The target is small ribosomal subunit protein bS16: MLKIRLKRLGRKKKPSYKIVLMENLSKRDGKDVGEIGCYNPMEKSLVFKKDKLVKAIQHGAYPTDTVRHLIYRIINKSSEK

The starting binder is an antibody Fv: VH: EVQLVQSGAEVKKPGASVKVSCKASGYTITRFAHYWVRQAPGQGLEWIGEIFPVLDVTNFNEKFKSRATLTVDTSTSTAYLELSSLRSEDTAVYYCARMLDDSYWGQGTLVTVSS VL: DIQMTQSPSSLSASVGDRVTITCKASQNIDDVLAWFQQKPGKAPKGLIYSADELDSGVPSRFSGSGSGTDFTLTISSLQPEDFATYYCQQDYGYTSTFGQGTKVEIK

The two are predicted to dock like this:
Amino acid sequence: MLKIRLKRLGRKKKPSYKIVLMENLSKRDGKDVGEIGCYNPMEKSLVFKKDKLVKAIQHGAYPTDTVRHLIYRIINKSSEK
Amino acid sequence: EVQLVQSGAEVKKPGASVKVSCKASGYTITRFAHYWVRQAPGQGLEWIGEIFPVLDVTNFNEKFKSRATLTVDTSTSTAYLELSSLRSEDTAVYYCARMLDDSYWGQGTLVTVSS
Amino acid sequence: DIQMTQSPSSLSASVGDRVTITCKASQNIDDVLAWFQQKPGKAPKGLIYSADELDSGVPSRFSGSGSGTDFTLTISSLQPEDFATYYCQQDYGYTSTFGQGTKVEIK
């Protein structure tokens, strides 16, 4: 099953992430098969390609709880102002 | 066969609310983004908003954000648009659609707002 | 908000003509643009998604091109059933907007 998840990049104290489409083999052999976006918690910036995210889900990929909650918070926090 | 079937025409007075239904068949409603679009007489298409249940996300055209509510009932495979505080300029045909790949559209629902 | 501007607003053409409609975005939308056809009294019908991908069942005389801000819908040889209004739609980011439409009429 394909998953949509965060993949950690960057240094230990300056993390950044890709939002990626991955084959979920659950172990060491999980490999990404596509990039959907990036998240930088230090800058609180989220950039993603909505069409790629939505198409992936429509074709059977499933977002992890982390990705779902991140997208929800960013979208809804900006509208609560 | 993918189909979107909408509820029938509505006549409303200014200040009322309307709730348009869009019953989906041929696919799992929660896996797809659903769009609501309207068209006033003689006018172009106007995007109202979208709902994507898997992400628990709704996005709105700012024009409608304070008056529109989008929901999905998974047990009946039905999407809903509710628009409150209706005005005469809300008179339009309202469409639901599933997009981003092939698009599928409902047949449209005429909502008429008149005193 | 991303503004979408179509050109022309209307055009007259004959069967067999090559028809070109353009759509310009106020900012970069990558390739996240769709084209729709609408006939009077009918729901819109999808033609193109992702700027250049044909919807299922759409005749090959329809094609799309462009990326970034400038996009084109082309009908290579206009047929009687192609007289309609055409809309572009951007779906980049959190909101979506339609162009104002282009009416293609019989000359």

The site spans two target helices, roughly Lys50 to His59 and Val67 to Ser79, with the loop between them and the preceding strand. Heavy CDR2 covers a hydrophobic patch around target Leu53, Ile57 and Pro63, while heavy Glu50 and light Asp91 form salt bridges with target Lys50. Numbering is sequential along each chain. All structures and binding outcomes here come from a structure prediction model, and none is measured. Each round mutates the best design so far, called the reference.

Round 1 tries heavy Phe32→Gln/Asp101→Leu. The phenylalanine rests against target Gln58, and the aspartate hydrogen-bonds to target His59. Judged against the reference, the variant's predicted hold is looser. It cannot be placed reliably on the target, so its contacts offer no explanation.

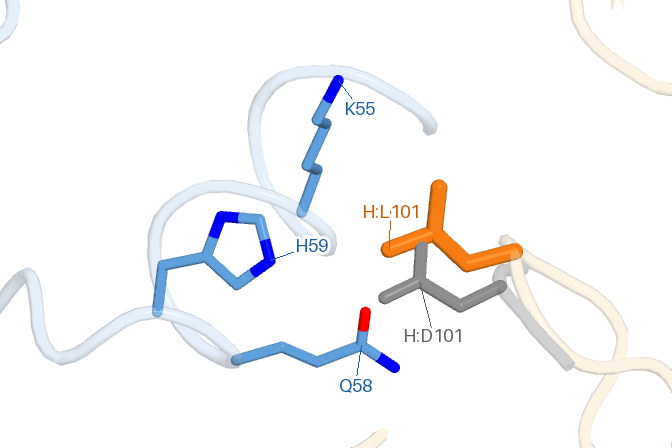
Heavy Asp101→Leu, with the old side chain gray, the new one orange, and target Lys55, Gln58 and His59 blue. Throughout, dashed lines are the polar contacts of just the one model drawn; a bond that most other predictions lack is treated as absent in the text.

Round 2 combines heavy Arg31→Thr/light Val32→Phe. The arginine hydrogen-bonds to the backbone of target Gln58, and the valine touches target Asp51. The change is predicted to hurt binding. No dependable complex emerges; either the shorter reach of threonine or the bulk of phenylalanine could be responsible.

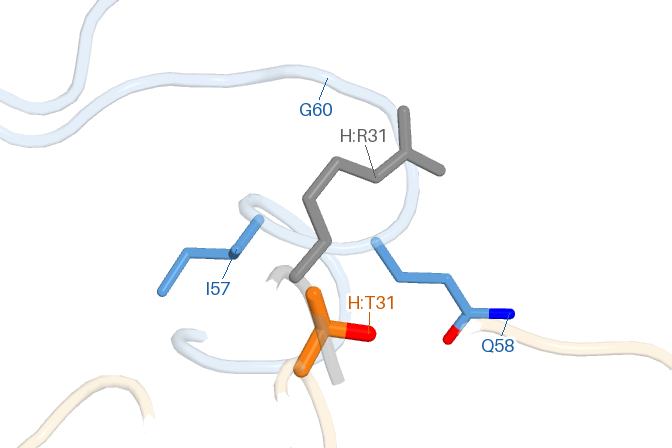
Heavy Arg31→Thr beside target Ile57, Gln58 and Gly60.

Round 3 makes heavy Arg31→Asp/Leu100→Val, replacing the same arginine and a leucine lying against target Asp51 and Val54. Our model suggests that the pair hinders recognition. The binding geometry is uncertain, and the charge reversal cannot be separated from the trimmed leucine.

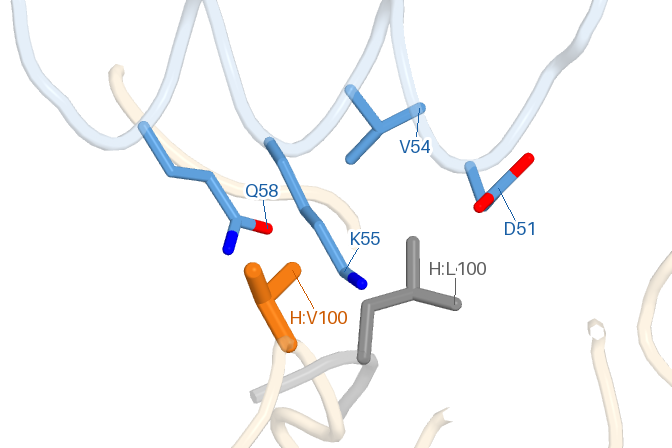
Heavy Leu100→Val, overlaid on the earlier design's pose, with target Asp51, Val54, Lys55 and Gln58.

Round 4 tests heavy Ala33→Ser/Asp101→Ser. The alanine's backbone hydrogen-bonds to target Gln58, and the aspartate to target His59. The computed grip is weaker than the reference's. The model settles on no clear arrangement, though losing the aspartate is a feature shared with round 1.

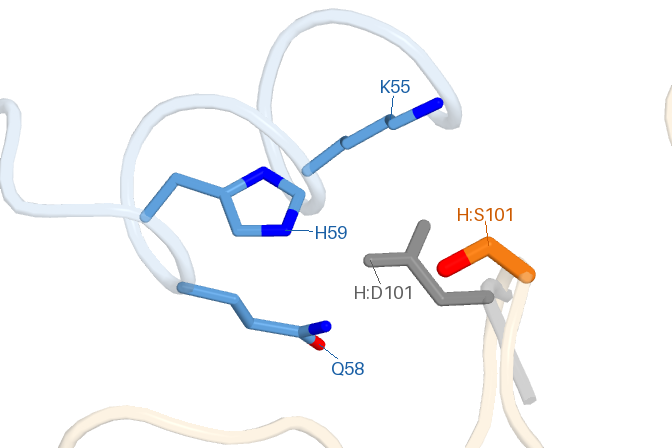
Heavy Asp101→Ser near target Lys55, Gln58 and His59.

Round 5 introduces heavy Val54→Gly alone. The valine nestles against target Ile57 and Pro63, and its backbone hydrogen-bonds to target Arg68. The mutation is expected to hurt binding. New contacts cannot be read with confidence, but glycine probably gives up hydrophobic packing and makes the loop more flexible.

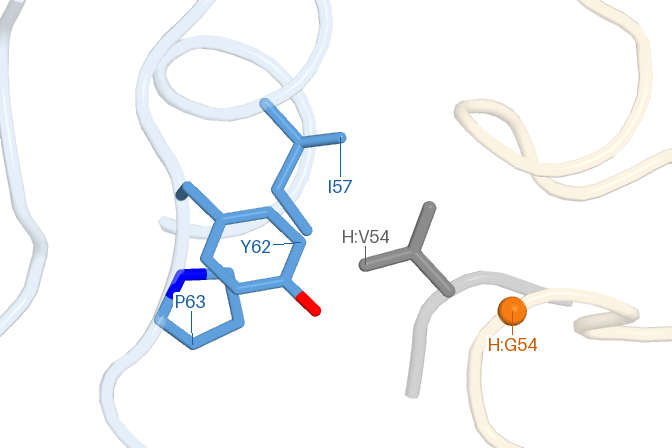
Heavy Val54→Gly with target Ile57, Tyr62 and Pro63.

Round 6 tries heavy Tyr35→Asp/Asp101→Gly. The tyrosine only grazes target Lys50, while the aspartate bonds to target His59. The model points to poorer recognition and finds no convincing placement. Every variant replacing heavy Asp101 has fared worse, which suggests that it matters, although each carries a second mutation.

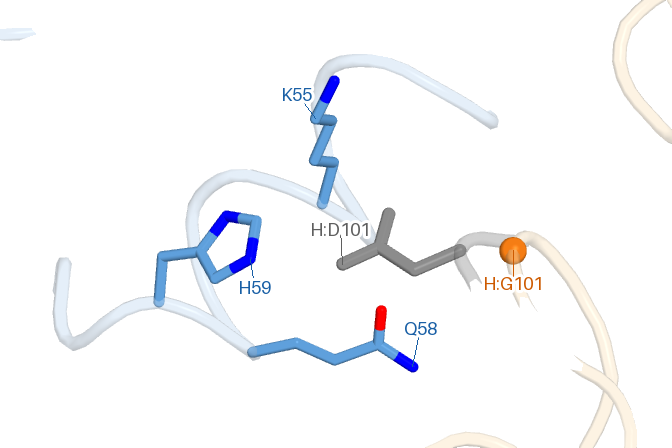
Heavy Asp101→Gly near target Lys55, Gln58 and His59.

Round 7 makes heavy Leu55→Phe, where the leucine contacts target Leu53 and Ile57. Compared with the reference, the modelled hold is firmer, and this variant becomes the new reference. The ring keeps those contacts and reaches target Pro63, Arg68 and Ile71, probably filling the hydrophobic hollow between the helices more fully. Heavy Arg31 also gains a hydrogen bond to the backbone of target Gly60.

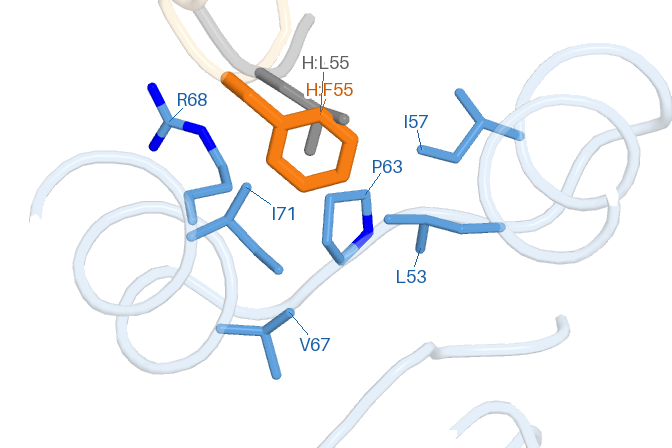
Heavy Leu55→Phe among target Leu53, Ile57, Pro63, Arg68 and Ile71.

Round 8 tests heavy Phe55→Leu/Val57→Ser, replacing that ring and a valine that leans on target Tyr72 and Ile75. The change hurts predicted binding. No trustworthy pose results, but both mutations reduce nonpolar surface facing the patch, a plausible cause.

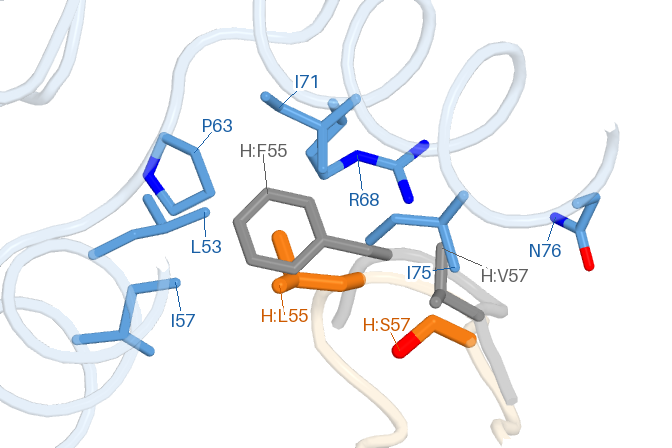
Heavy Phe55→Leu/Val57→Ser with target Leu53, Ile57, Pro63, Ile71 and Ile75.

Round 9 pairs heavy Phe52→Leu/Thr58→Arg. The phenylalanine touches target Lys50 and Val54; the threonine has no consistent target contact. Our model suggests that the pair enhances recognition, and both mutations are carried forward. The leucine retains only target Val54, and the arginine finds no lasting partner, so the contacts do not explain the gain.

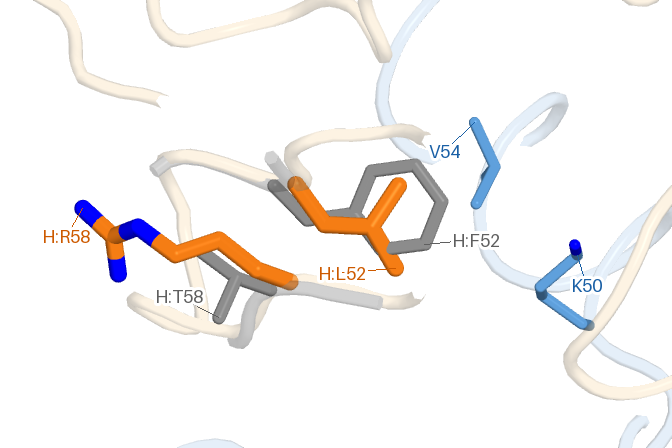
Heavy Phe52→Leu/Thr58→Arg with target Lys50 and Val54.

Round 10 tries heavy Phe32→Gln/Asn59→Met. The phenylalanine lies against target Gln58, and the asparagine just brushes target Ile75. The predicted hold is firmer, and the reference takes on both mutations. The glutamine adds a hydrogen bond to the packing with target Gln58, and the methionine lies along target Lys50. Either could contribute. Elsewhere, heavy Arg31 meets target Ile57 and light Tyr94 bonds to the backbone of target Leu46. Heavy Ala33 and Asp101 lose their hydrogen bonds, so any value in that aspartate probably goes beyond its bond to target His59.

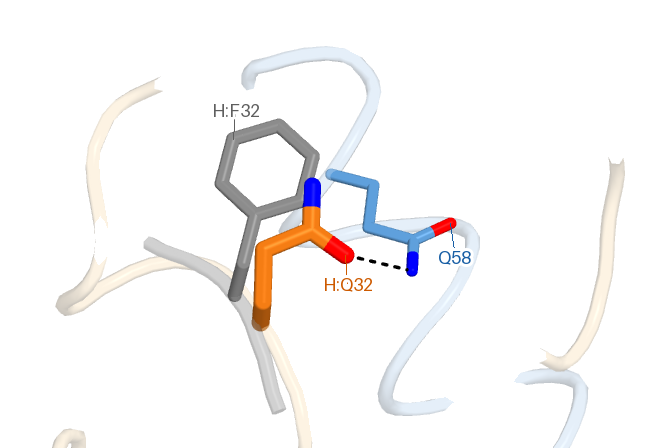
Heavy Phe32→Gln beside target Gln58.

Round 11 combines heavy Phe55→Tyr/light Gly93→Pro. The phenylalanine occupies the hollow, and the glycine's backbone hydrogen-bonds to target Lys50. The change is computed to hurt binding. Tyrosine keeps the ring's contacts, while proline only skims target Phe48 and Lys50, and the backbone bond passes to light Tyr94. A hydroxyl in nonpolar surroundings or a constrained loop could account for the loss.

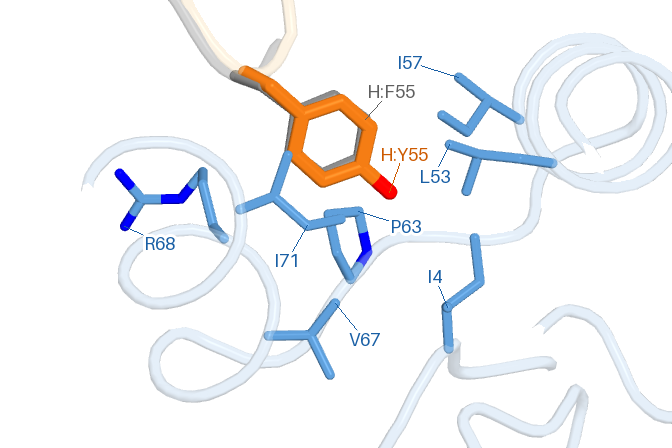
Heavy Phe55→Tyr among target Ile4, Leu53, Ile57, Pro63, Arg68 and Ile71.

Round 12 makes heavy Leu100→Val/light Gly93→Thr. The leucine touches target Asp51 and Val54 and bonds through its backbone to target Lys55; the glycine bonds to target Lys50. The model indicates enhanced recognition, making this the reference. Valine sits against target Asp51 and Lys55. Threonine contacts target Val47 and Phe48 and hydrogen-bonds to the latter's backbone, which may anchor light CDR3 to the strand, though neither mutation is tested alone.

Nearby, light Asp30 meets target Lys49, light Asp31 forms a salt bridge with target Lys52, and heavy Asp101 regains target His59. Heavy Gln32 and Lys65 lose hydrogen bonds, and heavy Leu52 leaves target Val54.

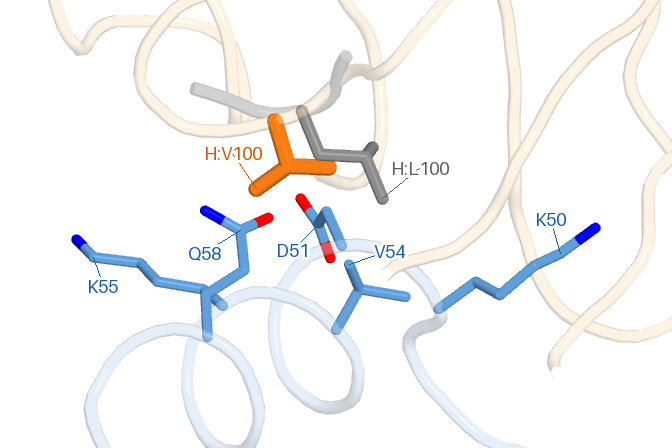
Heavy Leu100→Val with target Lys50, Asp51, Val54, Lys55 and Gln58.

Round 13 tests heavy Phe55→Leu by itself, removing the ring that spans target Leu53, Ile57, Pro63, Arg68 and Ile71. Against the reference, the expected hold is looser. Leucine lets go of target Leu53 and Ile57, and gains elsewhere, including a restored hydrogen bond from heavy Gln32, apparently do not compensate. As round 7 also suggests, leucine seems too small to span the hollow.

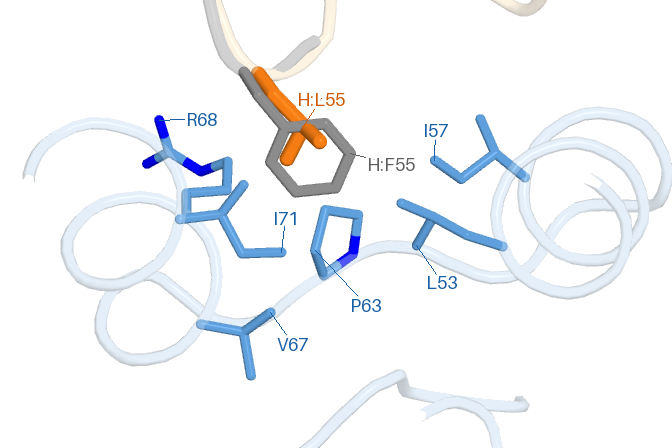
Heavy Phe55→Leu among target Leu53, Ile57, Pro63, Arg68 and Ile71.

Round 14 tries heavy Arg31→Lys/Arg98→Gln. The first arginine now hydrogen-bonds to the backbone of target Ile57, Gly60 and Ala61; the second scarcely reaches target Gln58. The change is predicted to weaken binding. Lysine makes only glancing contacts, and glutamine no steady ones. Heavy Asp101 trades target His59 for a salt bridge with target Lys55, and light Asp30 gains one with target Lys49. Lysine likely cannot reproduce arginine's spread of hydrogen-bond donors, though the other mutation may share the blame.

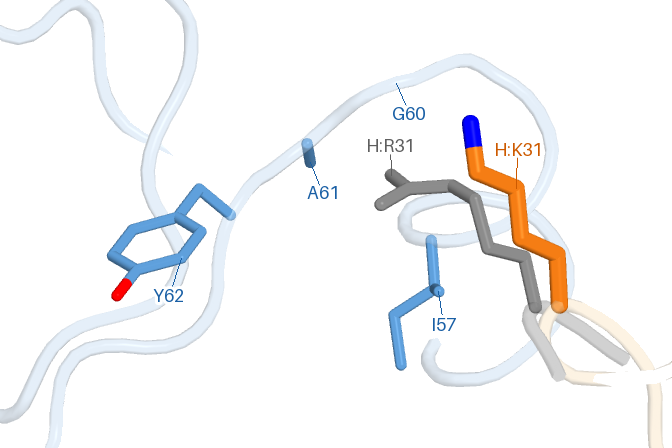
Heavy Arg31→Lys beside target Ile57, Gly60, Ala61 and Tyr62.

Round 15 makes heavy Glu50→Asp/Asp56→Glu. The glutamate lies against target Lys50 in a salt bridge; the aspartate touches target Tyr72 and bonds through its backbone to target Asn76. Our model suggests that recognition is essentially unaffected, and the reference stays. The salt bridge survives, as do the contacts with target Tyr72 and Asn76. Despite some shifted hydrogen bonds elsewhere, both positions appear to tolerate either acid.

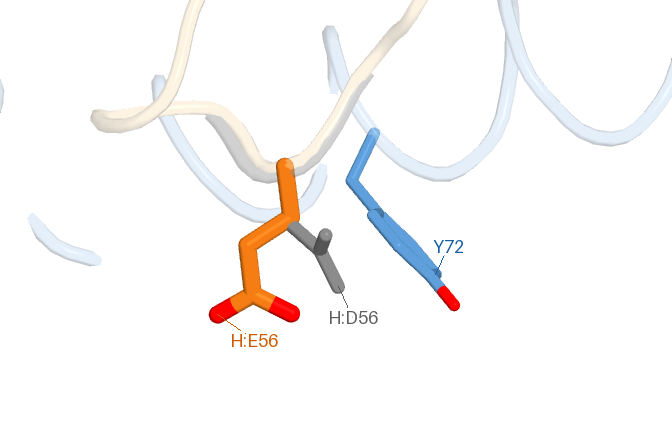
Heavy Asp56→Glu beside target Tyr72.

The best design comes from round 12 and is predicted to bind far better than the start, with a confidently modelled interface. It carries heavy Phe32→Gln/Phe52→Leu/Leu55→Phe/Thr58→Arg/Asn59→Met/Leu100→Val and light Gly93→Thr.

Its sequence is: VH: EVQLVQSGAEVKKPGASVKVSCKASGYTITRQAHYWVRQAPGQGLEWIGEILPVFDVRMFNEKFKSRATLTVDTSTSTAYLELSSLRSEDTAVYYCARMVDDSYWGQGTLVTVSS VL: DIQMTQSPSSLSASVGDRVTITCKASQNIDDVLAWFQQKPGKAPKGLIYSADELDSGVPSRFSGSGSGTDFTLTISSLQPEDFATYYCQQDYTYTSTFGQGTKVEIK

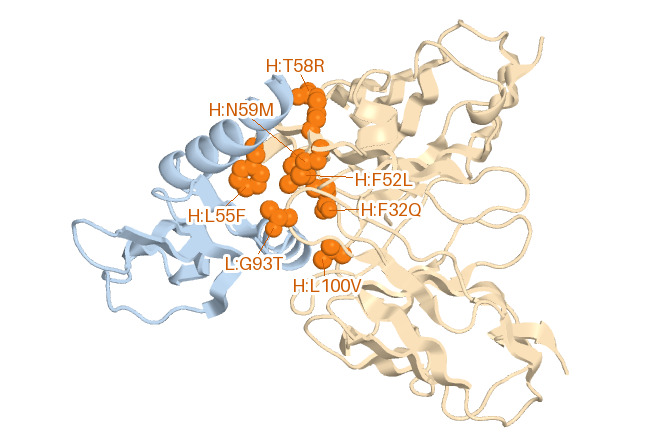
The whole final complex, with the target pale blue, the binder pale orange and side chains that differ from the start as orange spheres.

Against this target, the predictions most clearly favor hydrophobic packing from heavy CDR2: phenylalanine at heavy 55 between the helices, and valine at heavy 54 beside it. With less direct support, they favor valine at heavy 57, arginine at heavy 31 to bond with the target's backbone, and aspartate at heavy 101. Acids at heavy 50 and light 91 pair with target Lys50 in the best model. Glutamine at heavy 32, methionine at heavy 59, valine at heavy 100 and threonine at light 93 also suit the interface, though each arrives as part of a pair. The predictions argue against shrinking heavy 54 or 55 and, more tentatively, against replacing heavy Arg31 or Asp101, making heavy 57 polar, or combining tyrosine at heavy 55 with proline at light 93.